The surface covered by this antibody Fv had three parts: a stretch of strands bearing an arginine and an aspartate, a loop with a glutamate beside a proline, and a helical patch of methionine and tyrosine side chains. It belonged to a Geodermatophilaceae protein of the glyoxalase/bleomycin resistance protein/dioxygenase superfamily.

Target sequence: MRAGDLYHVGIVTDDLDGVRDEMSELLGYEWTQEVTARTAVCLLGVDTALDLRLVYSRTTPRVELVASLPGNPVWTPAGGSGVHHLGYWSDDLAADRAELEERGFVAEALGQEPGGPAMWGYFAREGAPRIELVSRAMQEYMEQSWRA

Starting design: VH: DVQLQESGPSLVKPSQTLSLTCSVTGDTNIFDQWSWIRKFPGNRLEYMGYVKFFDITAYNPSLKSRISITRDTSKNQYYLDLNSVTTEDTATYYCANDNLLYWGQGTLVTVSA VL: DIVLTQSPATLSVTPGNSVSLSCRASQSVGNSLHWYQQKSHESPRLLIKYATTLESGIPSRFSGSGSGTDFTLSINSVETEDFGMYFCQQGKAVLITFGGGTKLEIK

Computed backbone of the complex, before any changes:
Amino acid sequence: MRAGDLYHVGIVTDDLDGVRDEMSELLGYEWTQEVTARTAVCLLGVDTALDLRLVYSRTTPRVELVASLPGNPVWTPAGGSGVHHLGYWSDDLAADRAELEERGFVAEALGQEPGGPAMWGYFAREGAPRIELVSRAMQEYMEQSWRA
Amino acid sequence: DVQLQESGPSLVKPSQTLSLTCSVTGDTNIFDQWSWIRKFPGNRLEYMGYVKFFDITAYNPSLKSRISITRDTSKNQYYLDLNSVTTEDTATYYCANDNLLYWGQGTLVTVSA
Amino acid sequence: DIVLTQSPATLSVTPGNSVSLSCRASQSVGNSLHWYQQKSHESPRLLIKYATTLESGIPSRFSGSGSGTDFTLSINSVETEDFGMYFCQQGKAVLITFGGGTKLEIK
Repeated sequence: MRAGDLYHVGIVTDDLDGVRDEMSELLGYEWTQEVTARTAVCLLGVDTALDLRLVYSRTTPRVELVASLPGNPVWTPAGGSGVHHLGYWSDDLAADRAELEERGFVAEALGQEPGGPAMWGYFAREGAPRIELVSRAMQEYMEQSWRA
Repeated sequence: DVQLQESGPSLVKPSQTLSLTCSVTGDTNIFDQWSWIRKFPGNRLEYMGYVKFFDITAYNPSLKSRISITRDTSKNQYYLDLNSVTTEDTATYYCANDNLLYWGQGTLVTVSA
Repeated sequence: DIVLTQSPATLSVTPGNSVSLSCRASQSVGNSLHWYQQKSHESPRLLIKYATTLESGIPSRFSGSGSGTDFTLSINSVETEDFGMYFCQQGKAVLITFGGGTKLEIK
């Protein structure tokens, strides 16, 4: 995981449409087609499925807008700056996870099938930015979806 | 805005493999999860499993050794193979999108000698 | 597995009357509980998502309530096109399960 692997800034919002419209009007952001995807997640150690609603900017530096999930401790709007997470490509997610955990980060959510390998994850530590790791194996698929 | 249609044989003999195709048209995305569901005589629904990107699958444990769900994204087609069928596999088979909003019309498959 | 128990199994009603259908989960599913209607020779149709949210195009006489383990589908002033099967479905687990269904029939 390196600084050059930062590929998006994530925002979780209670009003995805409103934030998207304002960023378009004020800052000139252009957006991909909105996606709702049923997603297997190990959430705070419990295997579950979530319906994640999100959109990416076509405009770079890339922004991800994600609809908040009521009552969910991870998909809730951030205070302060409004930035929820920084997203990095990872060439070895297990190794990068181990490094983060050694430094006191906690895996809040892992994108994985039950018993399967994590394809992405959110990692948090008090006083640090929330970090998302996304396996580089997903990069071509995601870049293809952004061009569509 | 998604249309699904199941196709395949309506009659399969015991011990054979049941093979069905789901053809999808409309607005899809690469993160979609494509499911197979069946309805038995007596109106019981059983979720069979899904396939999604990277050919990631999850299967109902009651079917785990007999089921395979695969895809061909170039054709927008999703496939169900159920091995070693018995008369208890007689059902109407549906494909559906990941939040089960859009369903195919269903195809009745009878397993009989 | 999360077991969904629907009751009653059959509900006979005169058109114009209101009814409630019950779905009980064996463990909490939060709000990840959805309701479907299936008429004879048709595919299931989503009515209510996330316990309470009416799907687009569904008449307002349908409503859902509940959370956790106990859920209710209500039909205010049943119409003749409402007769058929009703299923609940949980989406909290990675593998989906359905309830056994309630048949709504004319009295």

All structures and effects on binding described here came from computational prediction, with nothing measured at the bench. Binder residues carry the prefix H: or L: for the heavy or light chain, and target residues have no prefix. Numbering runs sequentially along each chain and follows no antibody scheme. Each mutant was made from and compared with the working design, meaning the best design up to that point.

The first mutant was L:Y50L + L:I96T. In the starting design, L:Tyr50 in CDR-L2 lay against Asp51 and hydrogen-bonded to it, while L:Ile96 in CDR-L3 rested on Arg38. The pair was predicted to strongly disfavor complex formation and was dropped. No reliable binding geometry emerged, so new contacts could not be assigned. Leucine lacks the tyrosine hydroxyl and threonine offers less nonpolar surface than isoleucine, and either loss might have mattered.

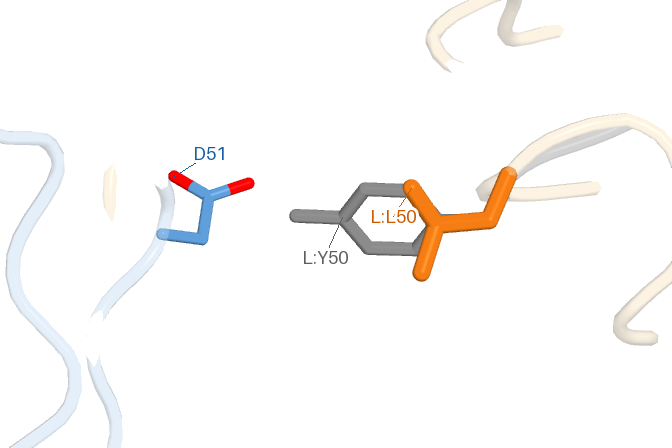
L:Y50L near Asp51, overlaid on the earlier pose, with the old side chain in gray, the new one in orange and the target in blue. The close-ups each come from a single predicted structure, whose polar contacts are dashed; some don't hold up in repeat predictions, and the text doesn't count them.

H:K52N replaced a CDR-H2 lysine that formed a salt bridge with Glu113 in the target's loop. Placed in the working design, it appeared highly unfavorable to modelled binding, and the Fv could no longer be positioned with confidence. Asparagine is shorter and neutral, which suggested that the glutamate needed a partner with lysine's reach, its charge or both.

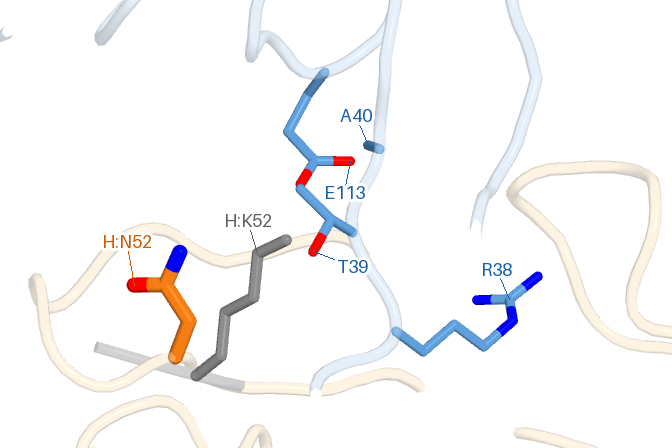
H:K52N with Arg38, Thr39, Ala40 and Glu113 of the target.

H:N29L altered a CDR-H1 asparagine that only grazed Val35. The computed verdict was detrimental, and the asparagine stayed. The leucine found no lasting contact with the target. Nearby, H:Phe31 gained packing against Gln144 while H:Ile30 lost its contact with Ser145, so the replacement may have acted by shifting its neighbors along the helix.

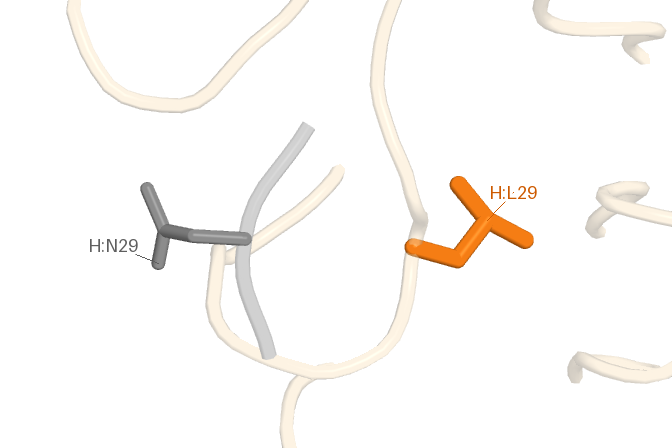
H:N29L, with the old binder overlaid on the new pose and no target residue near enough to draw.

L:V94D changed a CDR-L3 valine that nestled among Ala40, Thr48 and Pro114 and hydrogen-bonded to Arg38 through its backbone. The predicted change in binding was a large decrease, with no dependable structure for the complex. A carboxylate is costly to remove from water, and this largely nonpolar niche probably offered little in return, even with an arginine nearby.

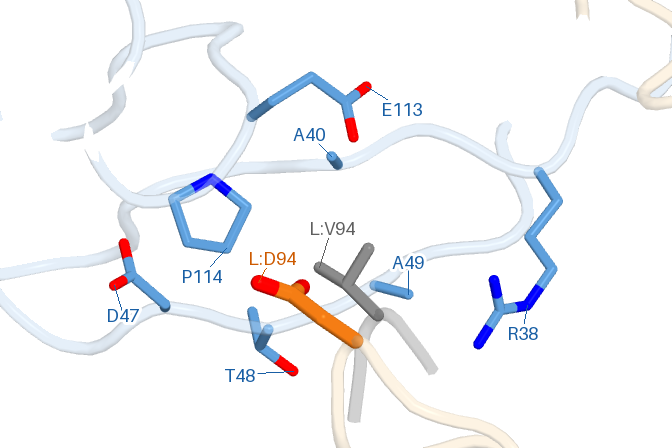
L:V94D overlaid on the earlier pose, among Arg38, Ala40, Asp47, Thr48, Ala49, Glu113 and Pro114.

H:I30T + H:D98E involved two regions of the site. H:Ile30 in CDR-H1 leaned on Tyr141 and Ser145, and H:Asp98 in CDR-H3 hydrogen-bonded to the backbone of Arg38. In the modelled complex this was a sharply affinity-reducing change that left the binder's placement uncertain. Threonine may have weakened the packing on the helix, or the longer glutamate may have overshot the backbone, but the two effects could not be separated.

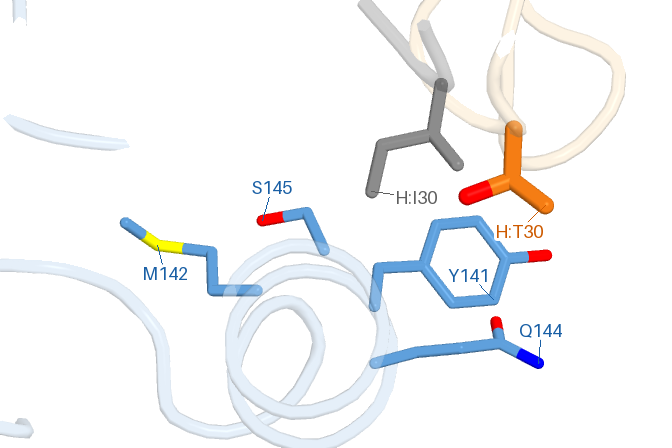
H:I30T overlaid on the earlier pose, beside Tyr141, Met142, Gln144 and Ser145.

L:V94A returned to the valine between Ala40, Thr48 and Pro114, this time removing two methyl groups. It was predicted to disfavor complex formation heavily, and no trustworthy pose was found. Alanine introduces no charge and retains the backbone groups. Taken with the aspartate result, this pointed to the valine's branched, nonpolar bulk as the feature that suited the niche.

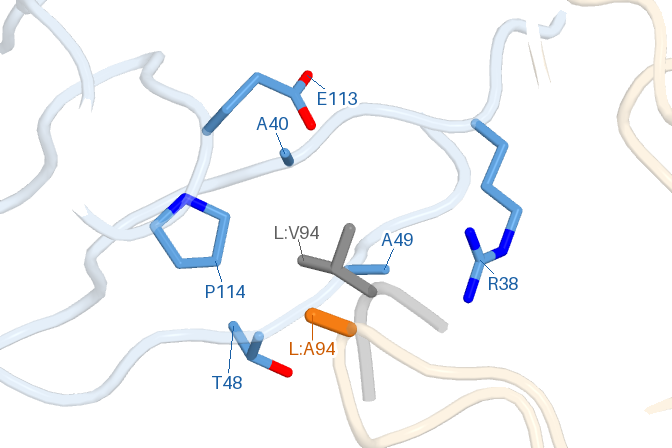
L:V94A overlaid on the earlier pose, with Arg38, Ala40, Thr48, Ala49, Glu113 and Pro114.

L:Y50N exchanged the CDR-L2 tyrosine that packed against and bonded to Asp51 for a small amide. In the prediction it seemed very unfavorable to binding, and the contacts were left unresolved. Asparagine can donate a hydrogen bond, but it probably could not match the reach or broad face of the ring. The starting sequence remained the working design.

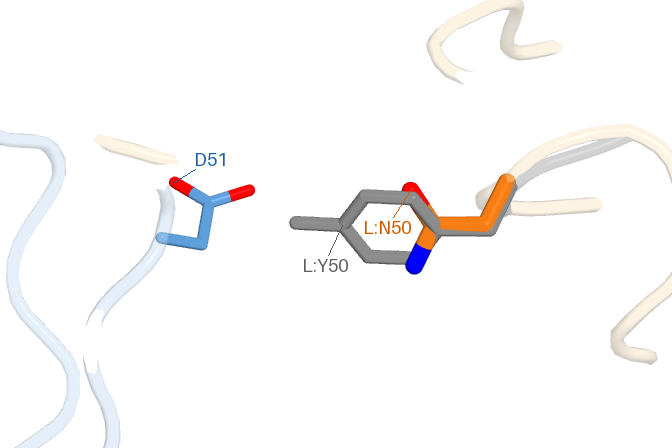
L:Y50N overlaid on the earlier pose, next to Asp51.

L:A93S added a hydroxyl to a CDR-L3 alanine whose backbone hydrogen-bonded to Arg38. The computed verdict was beneficial, and this mutant became the working design. The serine kept the same backbone bond and made no new contact, so its contacts did not explain the gain. A small polar side chain may simply have suited the loop's shape or its exposure to water.

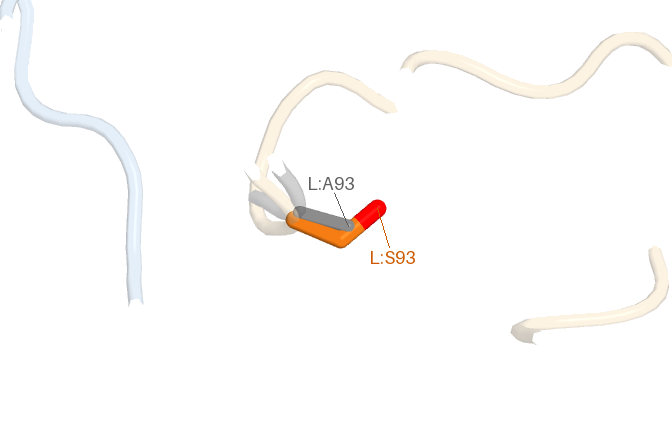
L:A93S, with no target residue close enough to be shown.

H:Y50H + H:D98V came next. H:Tyr50 in CDR-H2 packed against Glu113 and hydrogen-bonded to it, and H:Asp98 now lay against Arg38 as well as bonding to its backbone. Predicted binding fell steeply, and the pair was discarded. The histidine only brushed Glu113, the valine kept the packing on Arg38 without the hydrogen bond, and L:Val94 lost its backbone bond to Arg38. Weakening polar contacts at both the loop and the strand was a plausible cause, though each replacement's share was unknown.

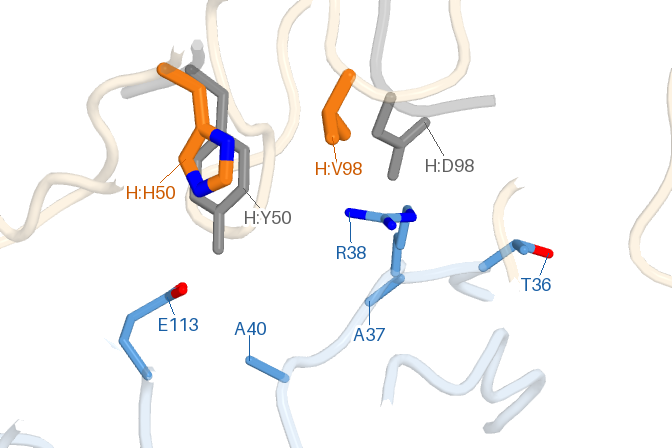
H:Y50H + H:D98V with Thr36, Ala37, Arg38, Ala40 and Glu113.

H:T57K put a lysine in place of a CDR-H2 threonine that had no persistent contact with the target. It was computed to be an affinity-reducing change and was not kept. The lysine did not engage the target either, although H:Phe31 picked up packing on Ala37. The contacts offered no explanation for the decline.

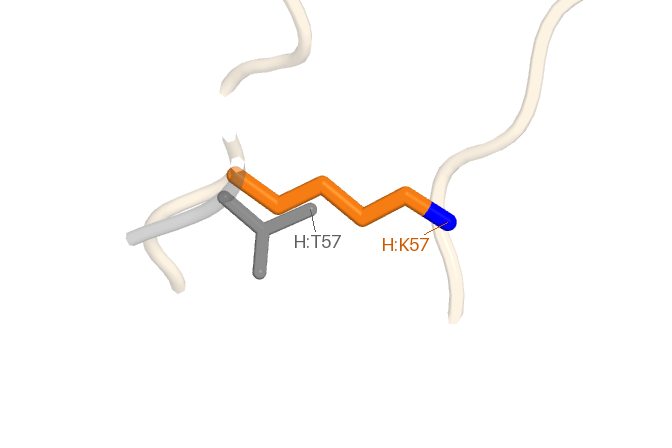
H:T57K, with no target residue within drawing distance.

H:D98I changed only the CDR-H3 aspartate that touched Arg38 and bonded to its backbone. The prediction was that it disfavored complex formation, so the aspartate stayed. Isoleucine preserved the packing but could not supply the hydrogen bond, as with valine earlier. Nonpolar contact was apparently an incomplete substitute for a short, well-placed acceptor.

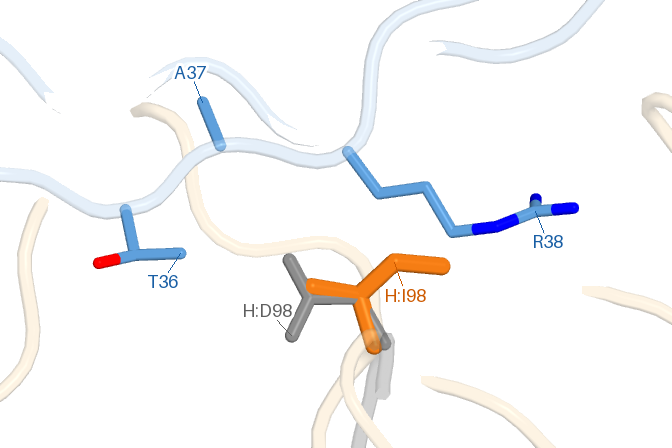
H:D98I alongside Thr36, Ala37 and Arg38.

H:Q33A + H:K52F replaced a CDR-H1 glutamine that scarcely reached Arg38 and the lysine paired with Glu113. In the working design, the combination appeared severely unfavorable to predicted binding, gave no credible pose and was set aside. Phenylalanine has bulk but, like asparagine, cannot form a salt bridge. Losing that bridge could account for both results at H:Lys52, although the alanine may also have contributed here.

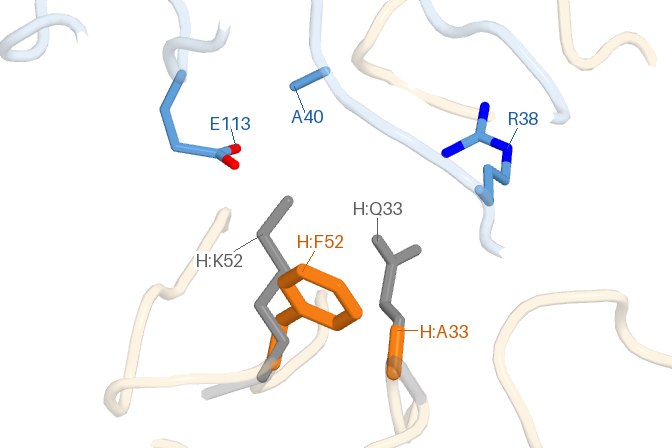
H:Q33A + H:K52F overlaid on the earlier pose, with Arg38, Ala40 and Glu113.

H:I30T + H:Y50L changed residues facing the helix and the loop. H:Ile30 rested on Tyr141 and Ser145, by now with a backbone hydrogen bond to Tyr141, and H:Tyr50 held Glu113 through its ring and hydroxyl. The modelled verdict was strongly detrimental, and neither replacement was retained. The threonine bonded instead to the target's Gln33, and the leucine hardly met Glu113. H:Ile56 moved from Glu113 to Met119, H:Phe54 left Tyr141, and H:Asp98 lost its bond to the Arg38 backbone. New packing of H:Lys52 on Glu113 and L:Val94 on Thr48 evidently did not compensate. Such widespread changes suggested that the whole Fv had shifted into a poorer fit.

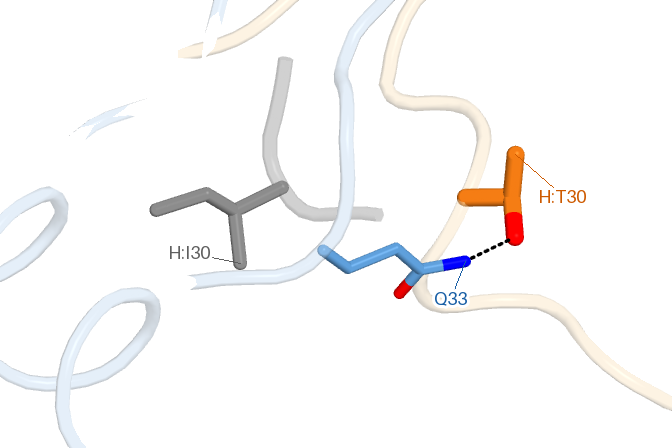
H:I30T with the target's Gln33, the old binder overlaid on the new pose.

H:F31W + L:I96M altered the CDR-H1 phenylalanine that lay on Val35 and Met142 and the CDR-L3 isoleucine against Arg38. The predicted change in binding was an increase, and both replacements entered the working design. Tryptophan kept the old contacts, extended to Met138, Tyr141 and Ser145, and hydrogen-bonded to Ser145, while methionine stayed against Arg38. Elsewhere, H:Ile30 gained packing on Gln144 and the framework residue H:Arg71 bonded to Tyr141. The backbone bonds from H:Ile30 to Tyr141 and from L:Val94 to Arg38 disappeared, as did the contact of H:Phe53 with Met138. The larger indole ring, with its NH donor, plausibly fitted the helical patch better, but neither replacement was tested alone and the credit belonged to the pair.

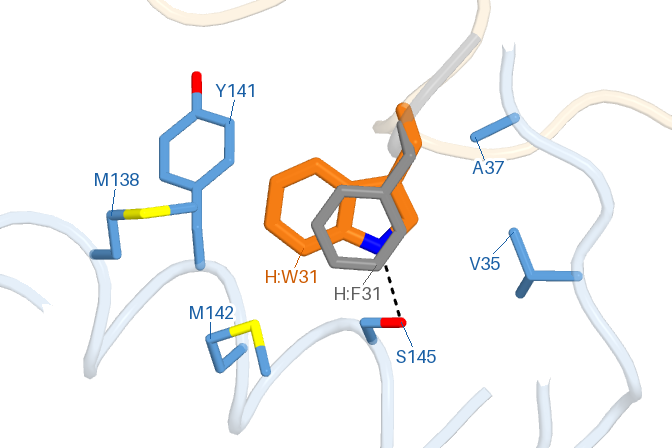
H:F31W among Val35, Ala37, Met138, Tyr141, Met142 and Ser145.

H:T57K + L:T53K placed lysines in CDR-H2 and CDR-L2, where neither threonine had a stable contact with the target. The change was expected to reduce affinity and was not adopted. Neither lysine found a steady partner, while H:Ile30 lost its packing on Gln144 and H:Trp31 its hydrogen bond to Ser145. The effect was presumably indirect, and it agreed with the earlier result for H:T57K alone.

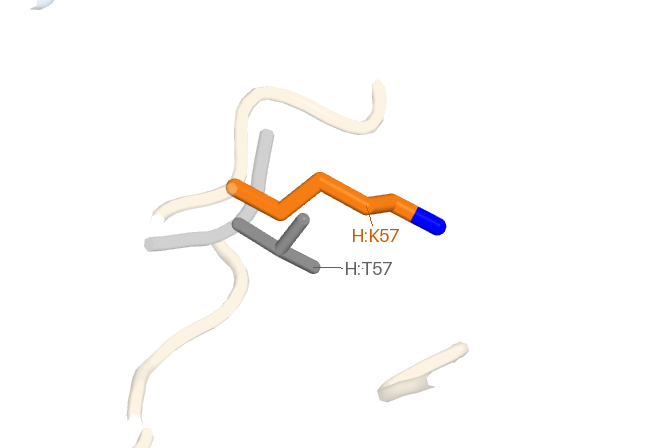
H:T57K in close-up, with no target residue near enough to appear.

The best design overall carried H:F31W + L:A93S + L:I96M. It was predicted to bind better than the starting design, and its interface was modelled with confidence.

Final design: VH: DVQLQESGPSLVKPSQTLSLTCSVTGDTNIWDQWSWIRKFPGNRLEYMGYVKFFDITAYNPSLKSRISITRDTSKNQYYLDLNSVTTEDTATYYCANDNLLYWGQGTLVTVSA VL: DIVLTQSPATLSVTPGNSVSLSCRASQSVGNSLHWYQQKSHESPRLLIKYATTLESGIPSRFSGSGSGTDFTLSINSVETEDFGMYFCQQGKSVLMTFGGGTKLEIK

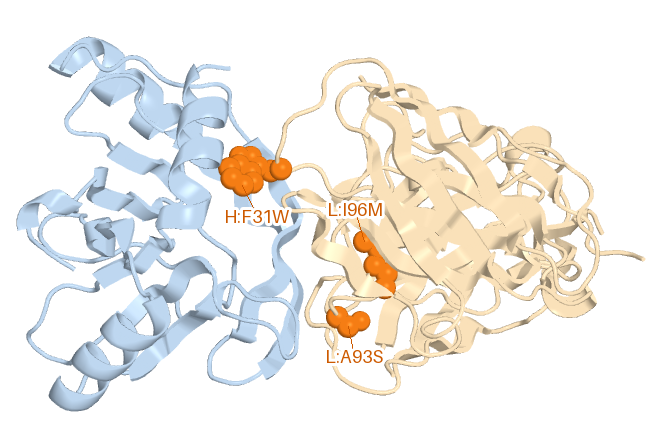
The whole final complex, with the target in pale blue, the binder in pale orange and the side chains that differ from the start as orange spheres.

The predictions favored a binder that matched each part of this surface with its own chemistry. On the helix around Met138, Tyr141 and Met142, they favored large nonpolar and aromatic side chains: H:Ile30, H:Phe53, H:Phe54 and H:Trp31, which also offered a hydrogen bond to Ser145. At Glu113, they favored the long, positive H:Lys52 together with the ring and hydroxyl of H:Tyr50.

Along the strands, the preferred arrangement surrounded Arg38 with a short acceptor at H:Asp98, backbone hydrogen bonds from L:Gly91 and the small, polar L:Ser93, and nonpolar packing from L:Met96. The backbone of L:Lys92 held Thr48 and Ala49, the branched L:Val94 filled the space by Ala40 and Pro114, and L:Tyr50 reached Asp51.

The predictions argued against removing the charge at H:Lys52, shrinking or charging L:Val94, trading either of those tyrosines for a smaller residue, or making H:Asp98 nonpolar. They also disfavored leucine in place of H:Asn29 and lysine in place of H:Thr57, so even positions with little or no target contact could not be assumed free to change.